Scientist: The target is an antibiotic biosynthesis monooxygenase from Sphingobacteriaceae: MMIRLVKMEFEEDKVALFSSIFEKVKPMILKMDGCVDVNLHQDIKNSNIFFTISHWENEAALNVYRDSELFIKTWKKVKPLFKNKAEAWSLSS

The starting nanobody, numbered sequentially along the chain, is: QVQLQESGGGLVQSGGSLRLSCAASRNIDILAKVGWYRQAPGNQRELVASIHKSGVIGYVDSVKGRFTISRDIAENTVYLQMNSLNPEDTAVYYCKGLELPNHIVSAYWGKGTQVTVSS

A model of the two together, with the target as the first chain:
């Protein structure tokens, strides 16, 4: 079982676009086998910084998602919106 | 711990219908997600349908339009209505629940119920 944390920093004028993309993608992620939950959190001081926190049954389930067409297409849309390189952690719980 | 028990399997002719039930031993509201899985002989167990506590429902392409997942909180039960069954749907069907207490994922499996579709 695991927690996936992804930190993303966006250009200020791209924040609304990213939020819209996540709203559309969240239900698709929730359908993935072994996905328990996925939520978006915005930093209270730096509104252009977001974290996704997701819970997965195991690392294999996360890896299937990360290799999926859903992830690849989503990342293609989201990556150009970044101000800085995204960071990610896979945490035991 | 949550115990899950499937029922409603059996033998049915091609084109027929069955309704599977997954009864939970505790309040089903504690489950973030419930899924139906199936395993045919010689194959790996595969996801068929899922319902998330948010209301998000997913189906594998091979069952879309034929199968419907639903839950009844008052009865502590998740259902899988299976219509227009064909022999390729023959498998043992398992219910799986995922709980997320204090950010810790716990998974619970039922023991399975056999579905056999004759031609």
């Amino acid at each position: 079982m695991m927690i996936r944390l992804v930190k993303m920093e966006f250009e200020e004028d791209k924040v609304a676009l990213f939020s819209s993309i996540f709203e559309k993608v969240k239900p698709m992620i929730l359908k993935m086998d072994g996905c328990v939950d996925v939520n978006l959190h915005q930093d209270i001081k730096n509104s252009n910084i977001f974290f996704t926190i997701s819970h997965w049954e195991n690392e294999a389930a996360l890896n299937v998602y990360r290799d999926s067409e859903l992830f690849i297409k989503t990342w293609k849309k989201v990556k150009p919106l970044f101000k800085n390189k995204a960071e990610a952690w896979s945490l035991s719980s | 711990q949550v115990q899950l028990q499937e029922s409603g399997g059996g033998l049915v002719q091609s084109g027929g219908s069955l309704r599977l039930s997954c009864a939970a031993s505790r309040n089903i509201d504690i489950l973030a997600k419930v899924g139906w899985y199936r395993q045919a002989p010689g194959n790996q167990r595969e996801l068929v349908a899922s319902i998330h506590k948010s209301g998000v429902i997913g189906y594998v392409d091979s069952v879309k339009g034929r199968f419907t997942i639903s839950r009844d909180i008052a009865e502590n039960t998740v259902y899988l209505q299976m219509n227009s069954l064909n022999p390729e749907d023959t498998a043992v069907y398992y219910c799986k629940g995922l709980e997320l207490p204090n950010h810790i994922v716990s998974a619970y499996w039922g023991k399975g119920t056999q579905v056999t579709v004759s031609s």

Colleague: All structures and binding outcomes here are computed predictions, not measurements.

Scientist: In the model, does changing the binder's CDR3 leucine 98 to glutamate, leucine 100 to asparagine and serine 106 to arginine tighten or loosen the complex?

Colleague: It loosens it greatly, leaving no reliable pose. Leu98 lies against the target's Val36 and Glu57, and Leu100 against Val36 and His55. Polar replacements probably suit Val36 poorly, and Glu98 may repel Glu57.

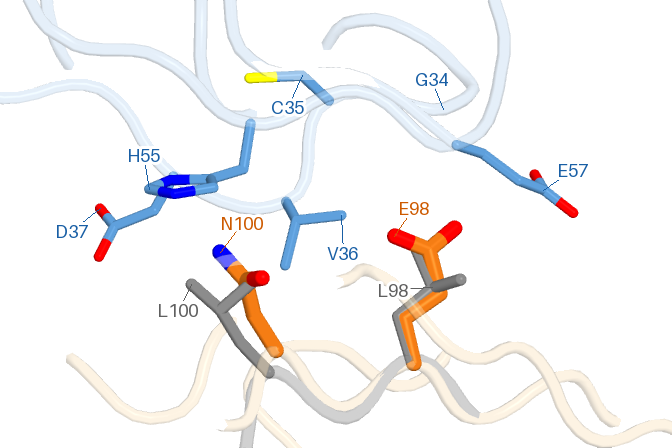
Leucine 98 to glutamate and leucine 100 to asparagine, overlaid on the earlier pose near target Val36, His55 and Glu57, with old side chains gray, new ones orange and target residues blue. Throughout, dashed lines are the polar contacts of just the one model drawn; the text counts only contacts that most of the models share.

Scientist: With lysine 33 to arginine, valine 56 to tryptophan and leucine 100 to phenylalanine, would the binder lose grip?

Colleague: Yes, its predicted grip loosens sharply, and its placement becomes uncertain. Lys33, in CDR1, hydrogen-bonds to the target backbone at Leu30, Met32 and Cys35. Val56, in CDR2, rests on target Pro27, Leu30 and Lys31. All three replacements are larger, so crowding is plausible.

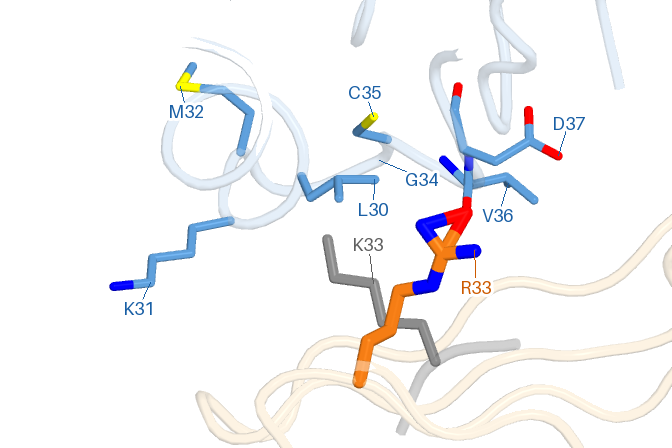
Lysine 33 to arginine, near target Leu30, Met32 and Cys35.

Scientist: Does the variant with leucine 98 to alanine and alanine 107 to leucine, both in CDR3, bind less well than the incumbent?

Colleague: No, it is predicted to bind better and becomes the incumbent. Ala98 keeps target Val36 but gives up Glu57, while Leu107 packs against Met1 and Glu57, where alanine barely reached. The binder's His52 gains a hydrogen bond to target Asp37, and Leu100 now touches Asp37 too. Redistributing the bulk may improve the fit.

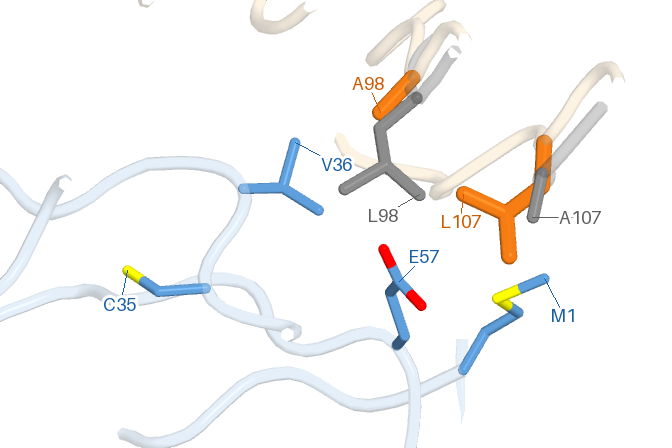
Leucine 98 to alanine and alanine 107 to leucine, near target Met1, Val36 and Glu57.

Scientist: Up, down or flat: binding after serine 50 to glycine and lysine 53 to leucine in CDR2, plus lysine 96 to arginine in CDR3?

Colleague: Far down in the prediction, with no dependable pose. Ser50 only grazes target Lys31, but Lys53 and Lys96 form salt bridges with target Asp37 and Glu57. Leucine cannot make the first, and arginine may alter the geometry of the second.

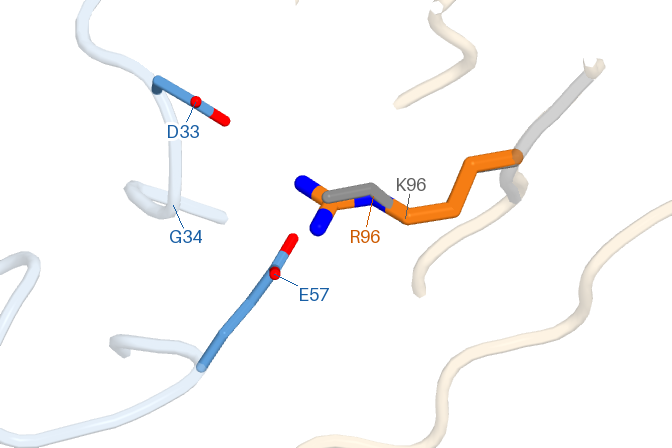
Lysine 96 to arginine, overlaid on the earlier pose near target Asp33 and Glu57.

Scientist: How do alanine 32 to valine in CDR1 and isoleucine 57 to threonine in CDR2 alter recognition?

Colleague: Predicted recognition is about the same, so the incumbent stays. Val32 packs on target Val36 and Asp37, where alanine only brushed Val36, but the binder's Val56 loses target Lys31. Position 57 hardly meets Lys31 either way. Gain and loss may cancel.

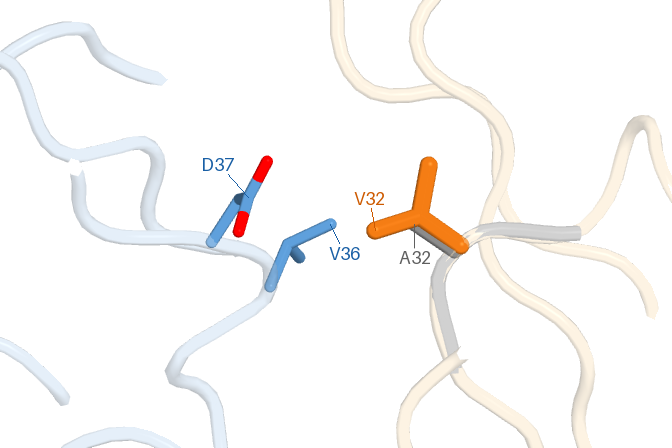
Alanine 32 to valine, beside target Val36 and Asp37.

Scientist: Is the variant with lysine 33 to glutamate and isoleucine 57 to valine worse at binding?

Colleague: Yes, far worse in the model, which cannot place it confidently. Position 57 is peripheral, so suspicion falls on Glu33. Lysine can donate hydrogen bonds to the target's backbone carbonyls, whereas glutamate would face them with a negative charge.

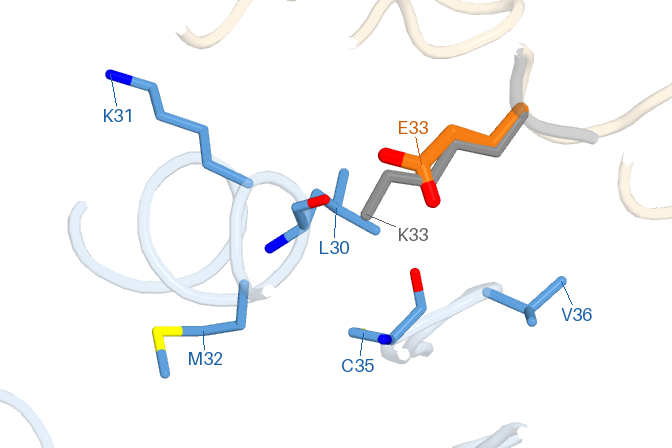
Lysine 33 to glutamate, overlaid on the earlier pose near target Leu30, Met32 and Cys35.

Scientist: Do alanine 32 to glycine, isoleucine 57 to threonine and leucine 107 to phenylalanine tighten or loosen the modelled complex?

Colleague: They loosen it considerably. Phe107 keeps target Met1 and Glu57 and adds Val36, which the binder's Leu100 loses. Positions 32 and 57 remain marginal. Glycine could make CDR1 floppier, but the contacts don't explain so large a drop.

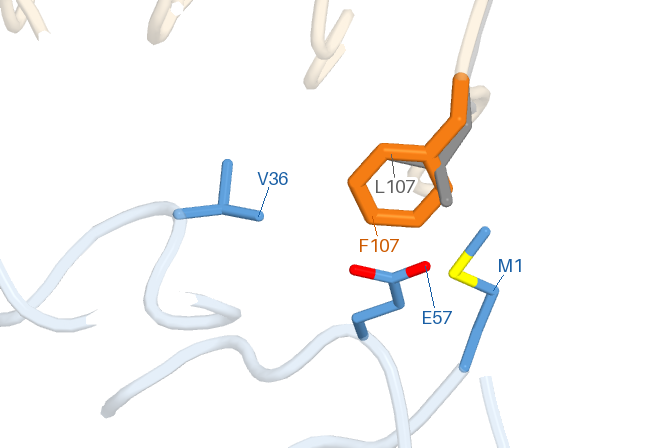
Leucine 107 to phenylalanine, near target Met1, Val36 and Glu57.

Scientist: Would alanine 32 to serine, leucine 100 to methionine and leucine 107 to aspartate cost the binder its grip?

Colleague: Yes, the predicted grip is much looser, with no trustworthy pose. Asp107 replaces hydrophobic packing on target Met1 with a charge that could repel Glu57. Ser32, near target Val36, and the more flexible Met100 may also contribute.

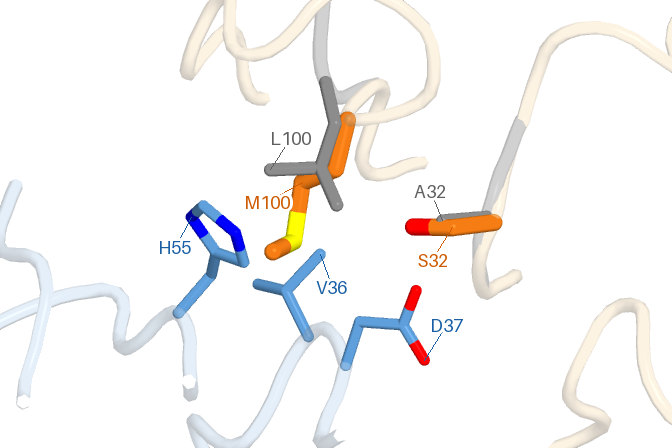
Leucine 100 to methionine and alanine 32 to serine, overlaid on the earlier pose near target Val36, Asp37 and His55.

Scientist: With valine 56 to tyrosine and, in CDR3, isoleucine 104 to histidine, does it bind less well?

Colleague: Yes, less well by prediction. Tyr56 keeps target Pro27 and Leu30 but loses Lys31, so a ring may fit this helix less neatly than valine. His104 skims target Met1 and Ser93, adding little.

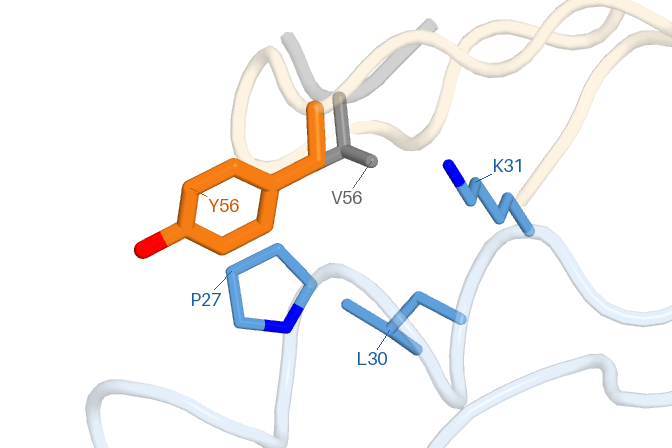
Valine 56 to tyrosine, beside target Pro27, Leu30 and Lys31.

Scientist: Up, down or flat after glycine 58 to alanine in CDR2, with leucine 100 to valine and valine 105 to proline in CDR3?

Colleague: Roughly flat in the model, so none is kept. Ala58 packs on target Lys31, which glycine scarcely touched. Val100 holds Asp37 and His55 but drops Val36. Pro105 gives up target Met1 and Val36, though the binder's Pro101 picks up Met1, perhaps compensating.

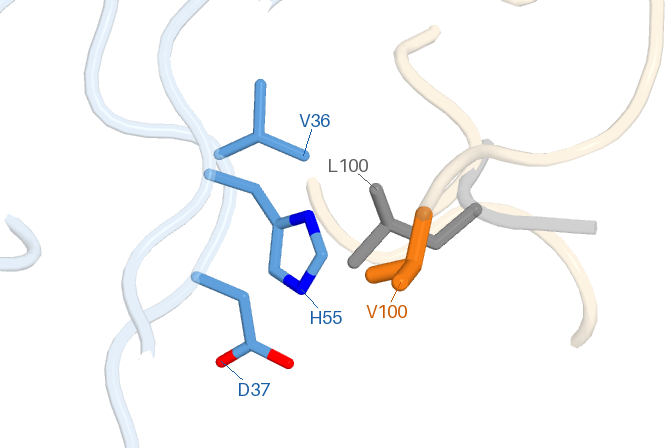
Leucine 100 to valine, near target Val36, Asp37 and His55.

Scientist: What happens to recognition with lysine 33 to tryptophan, leucine 100 to histidine and leucine 107 to phenylalanine?

Colleague: Predicted recognition worsens greatly, and no convincing pose emerges. Tryptophan cannot reproduce lysine's three-way bonding to the target backbone, and rings replace two leucines that pack on the target. Any of these could be responsible.

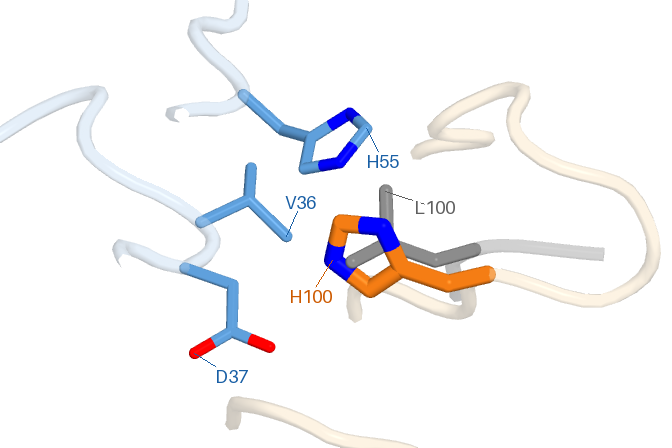
Leucine 100 to histidine, overlaid on the earlier pose near target Val36, Asp37 and His55.

Scientist: Is the variant with glycine 58 to alanine, proline 101 to leucine and valine 105 to isoleucine a worse binder?

Colleague: No, it is predicted to be better and is the new incumbent. Ala58 again meets target Lys31. Ile105 keeps Met1 and Val36 and extends to His55 and Trp56, although the binder's Leu100 loses Val36. Position 101 makes no lasting contact before or after. The broader packing probably helps, but no change is tested alone.

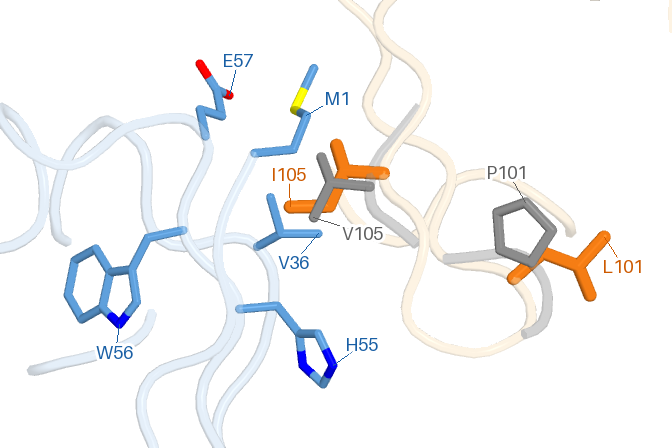
Valine 105 to isoleucine and proline 101 to leucine, with target Met1, Val36, His55 and Trp56.

Scientist: Do isoleucine 57 to phenylalanine, lysine 96 to histidine and leucine 100 to phenylalanine tighten or loosen the computed complex?

Colleague: They loosen it. His96 touches and hydrogen-bonds to target Glu57, but the salt bridge is gone. Phe100 trades Asp37 for Val36, and Phe57 stays peripheral. The binder's His52 loses its bond to target Asp37, and its His103 loses target His55 entirely, suggesting a disturbed polar network.

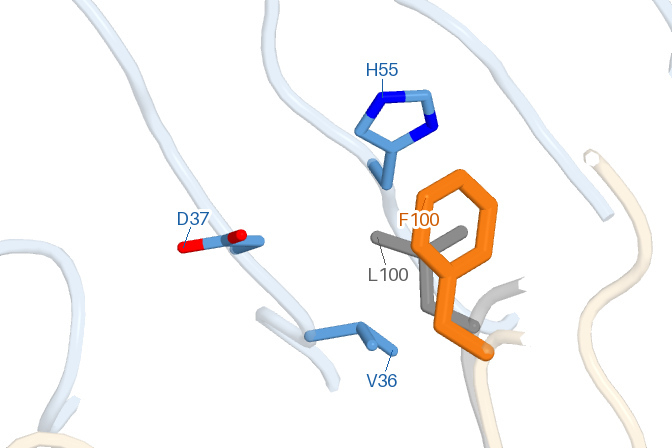
Leucine 100 to phenylalanine, near target Val36, Asp37 and His55.

Scientist: Would the binder lose grip with alanine 58 to tryptophan and leucine 107 to alanine?

Colleague: Yes, the modelled grip loosens. Trp58 still rests on target Lys31, but Ala107 lets go of Met1 and Glu57, and the binder's framework Tyr37 stops packing on target Asp33. New contacts from His103 to target Ile3 and Ile105 to Glu57 apparently don't compensate.

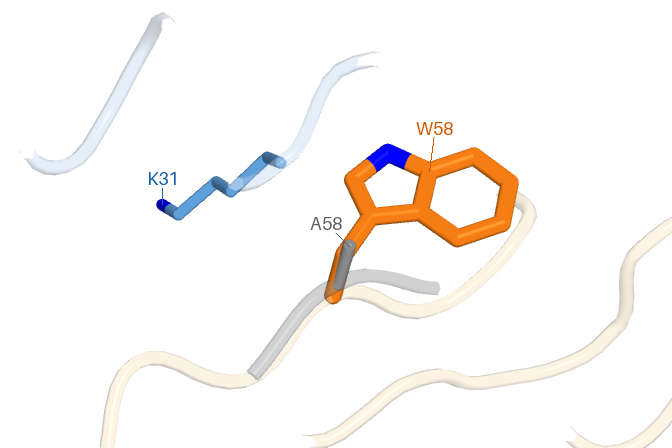
Alanine 58 to tryptophan, beside target Lys31.

Scientist: Does the variant with alanine 58 to proline and leucine 107 to aspartate bind less well?

Colleague: Yes, much less well in the prediction, with the pose unresolved. Aspartate again replaces the leucine beside target Met1 and acidic Glu57, and proline may distort the backbone next to target Lys31.

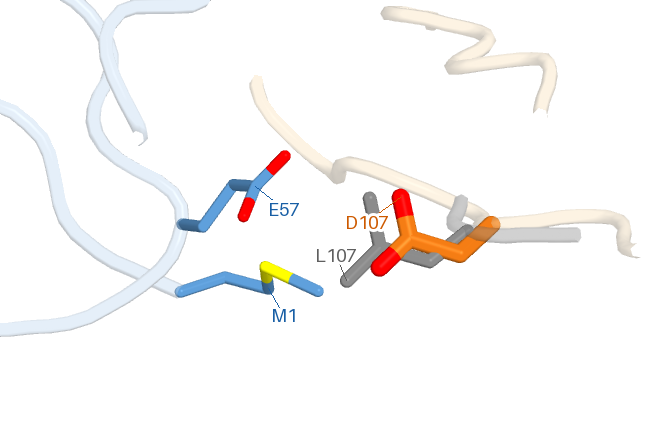
Leucine 107 to aspartate, overlaid on the earlier pose near target Met1 and Glu57.

Scientist: Up, down or flat after lysine 96 to aspartate and isoleucine 105 to valine?

Colleague: Predicted binding is far down, and the binder shifts. Asp96 pairs with target Lys31 instead of Glu57, Val105 also moves to Lys31, and His52 loses its bond to target Asp37. Valine at 105 suited the original pose, so the charge reversal is the likelier cause.

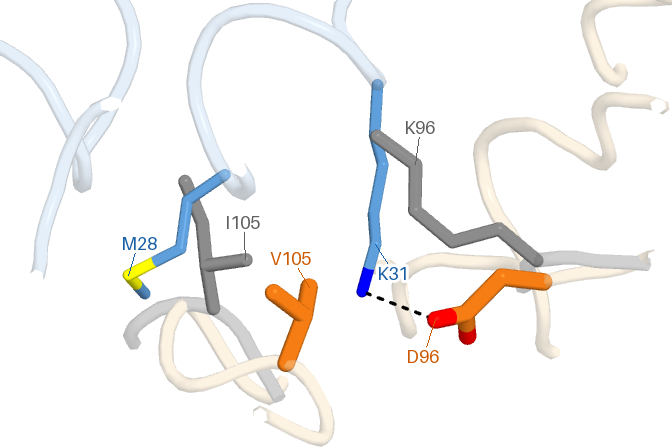
Lysine 96 to aspartate and isoleucine 105 to valine, with the old binder overlaid on the new pose near target Met28 and Lys31.

Scientist: Which design is best overall?

Colleague: The incumbent, carrying Ala58, Ala98, Leu101, Ile105 and Leu107. It is predicted to bind far better than the start, with a confidently modelled interface: QVQLQESGGGLVQSGGSLRLSCAASRNIDILAKVGWYRQAPGNQRELVASIHKSGVIAYVDSVKGRFTISRDIAENTVYLQMNSLNPEDTAVYYCKGAELLNHIISLYWGKGTQVTVSS

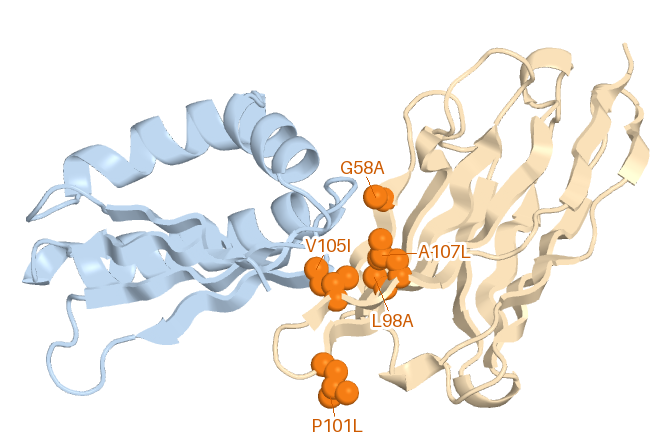
The final complex, with the target pale blue, the binder pale orange and side chains that differ from the start as orange spheres.

Scientist: What does this target want from a binder?

Colleague: The predictions favor polar anchors: Lys33 for the target backbone at Leu30, Met32 and Cys35, Lys96 for Glu57, His52 for Val36's backbone and Asp37, His103 for His55, and Tyr37, backed by Leu47, for Asp33.

Around these, they favor aliphatic packing: compact Val56 and Ala58 on the target helix, small Ala98 on Val36, Leu100 on Asp37 and His55, and larger Ile105 and Leu107 over the patch around Met1.

They disfavor replacing the binder's lysines at 33, 53 or 96, putting acids near target Glu57, and adding aromatic bulk at 56, 58, 100 or 107. Every variant combines changes, so these preferences remain inferences.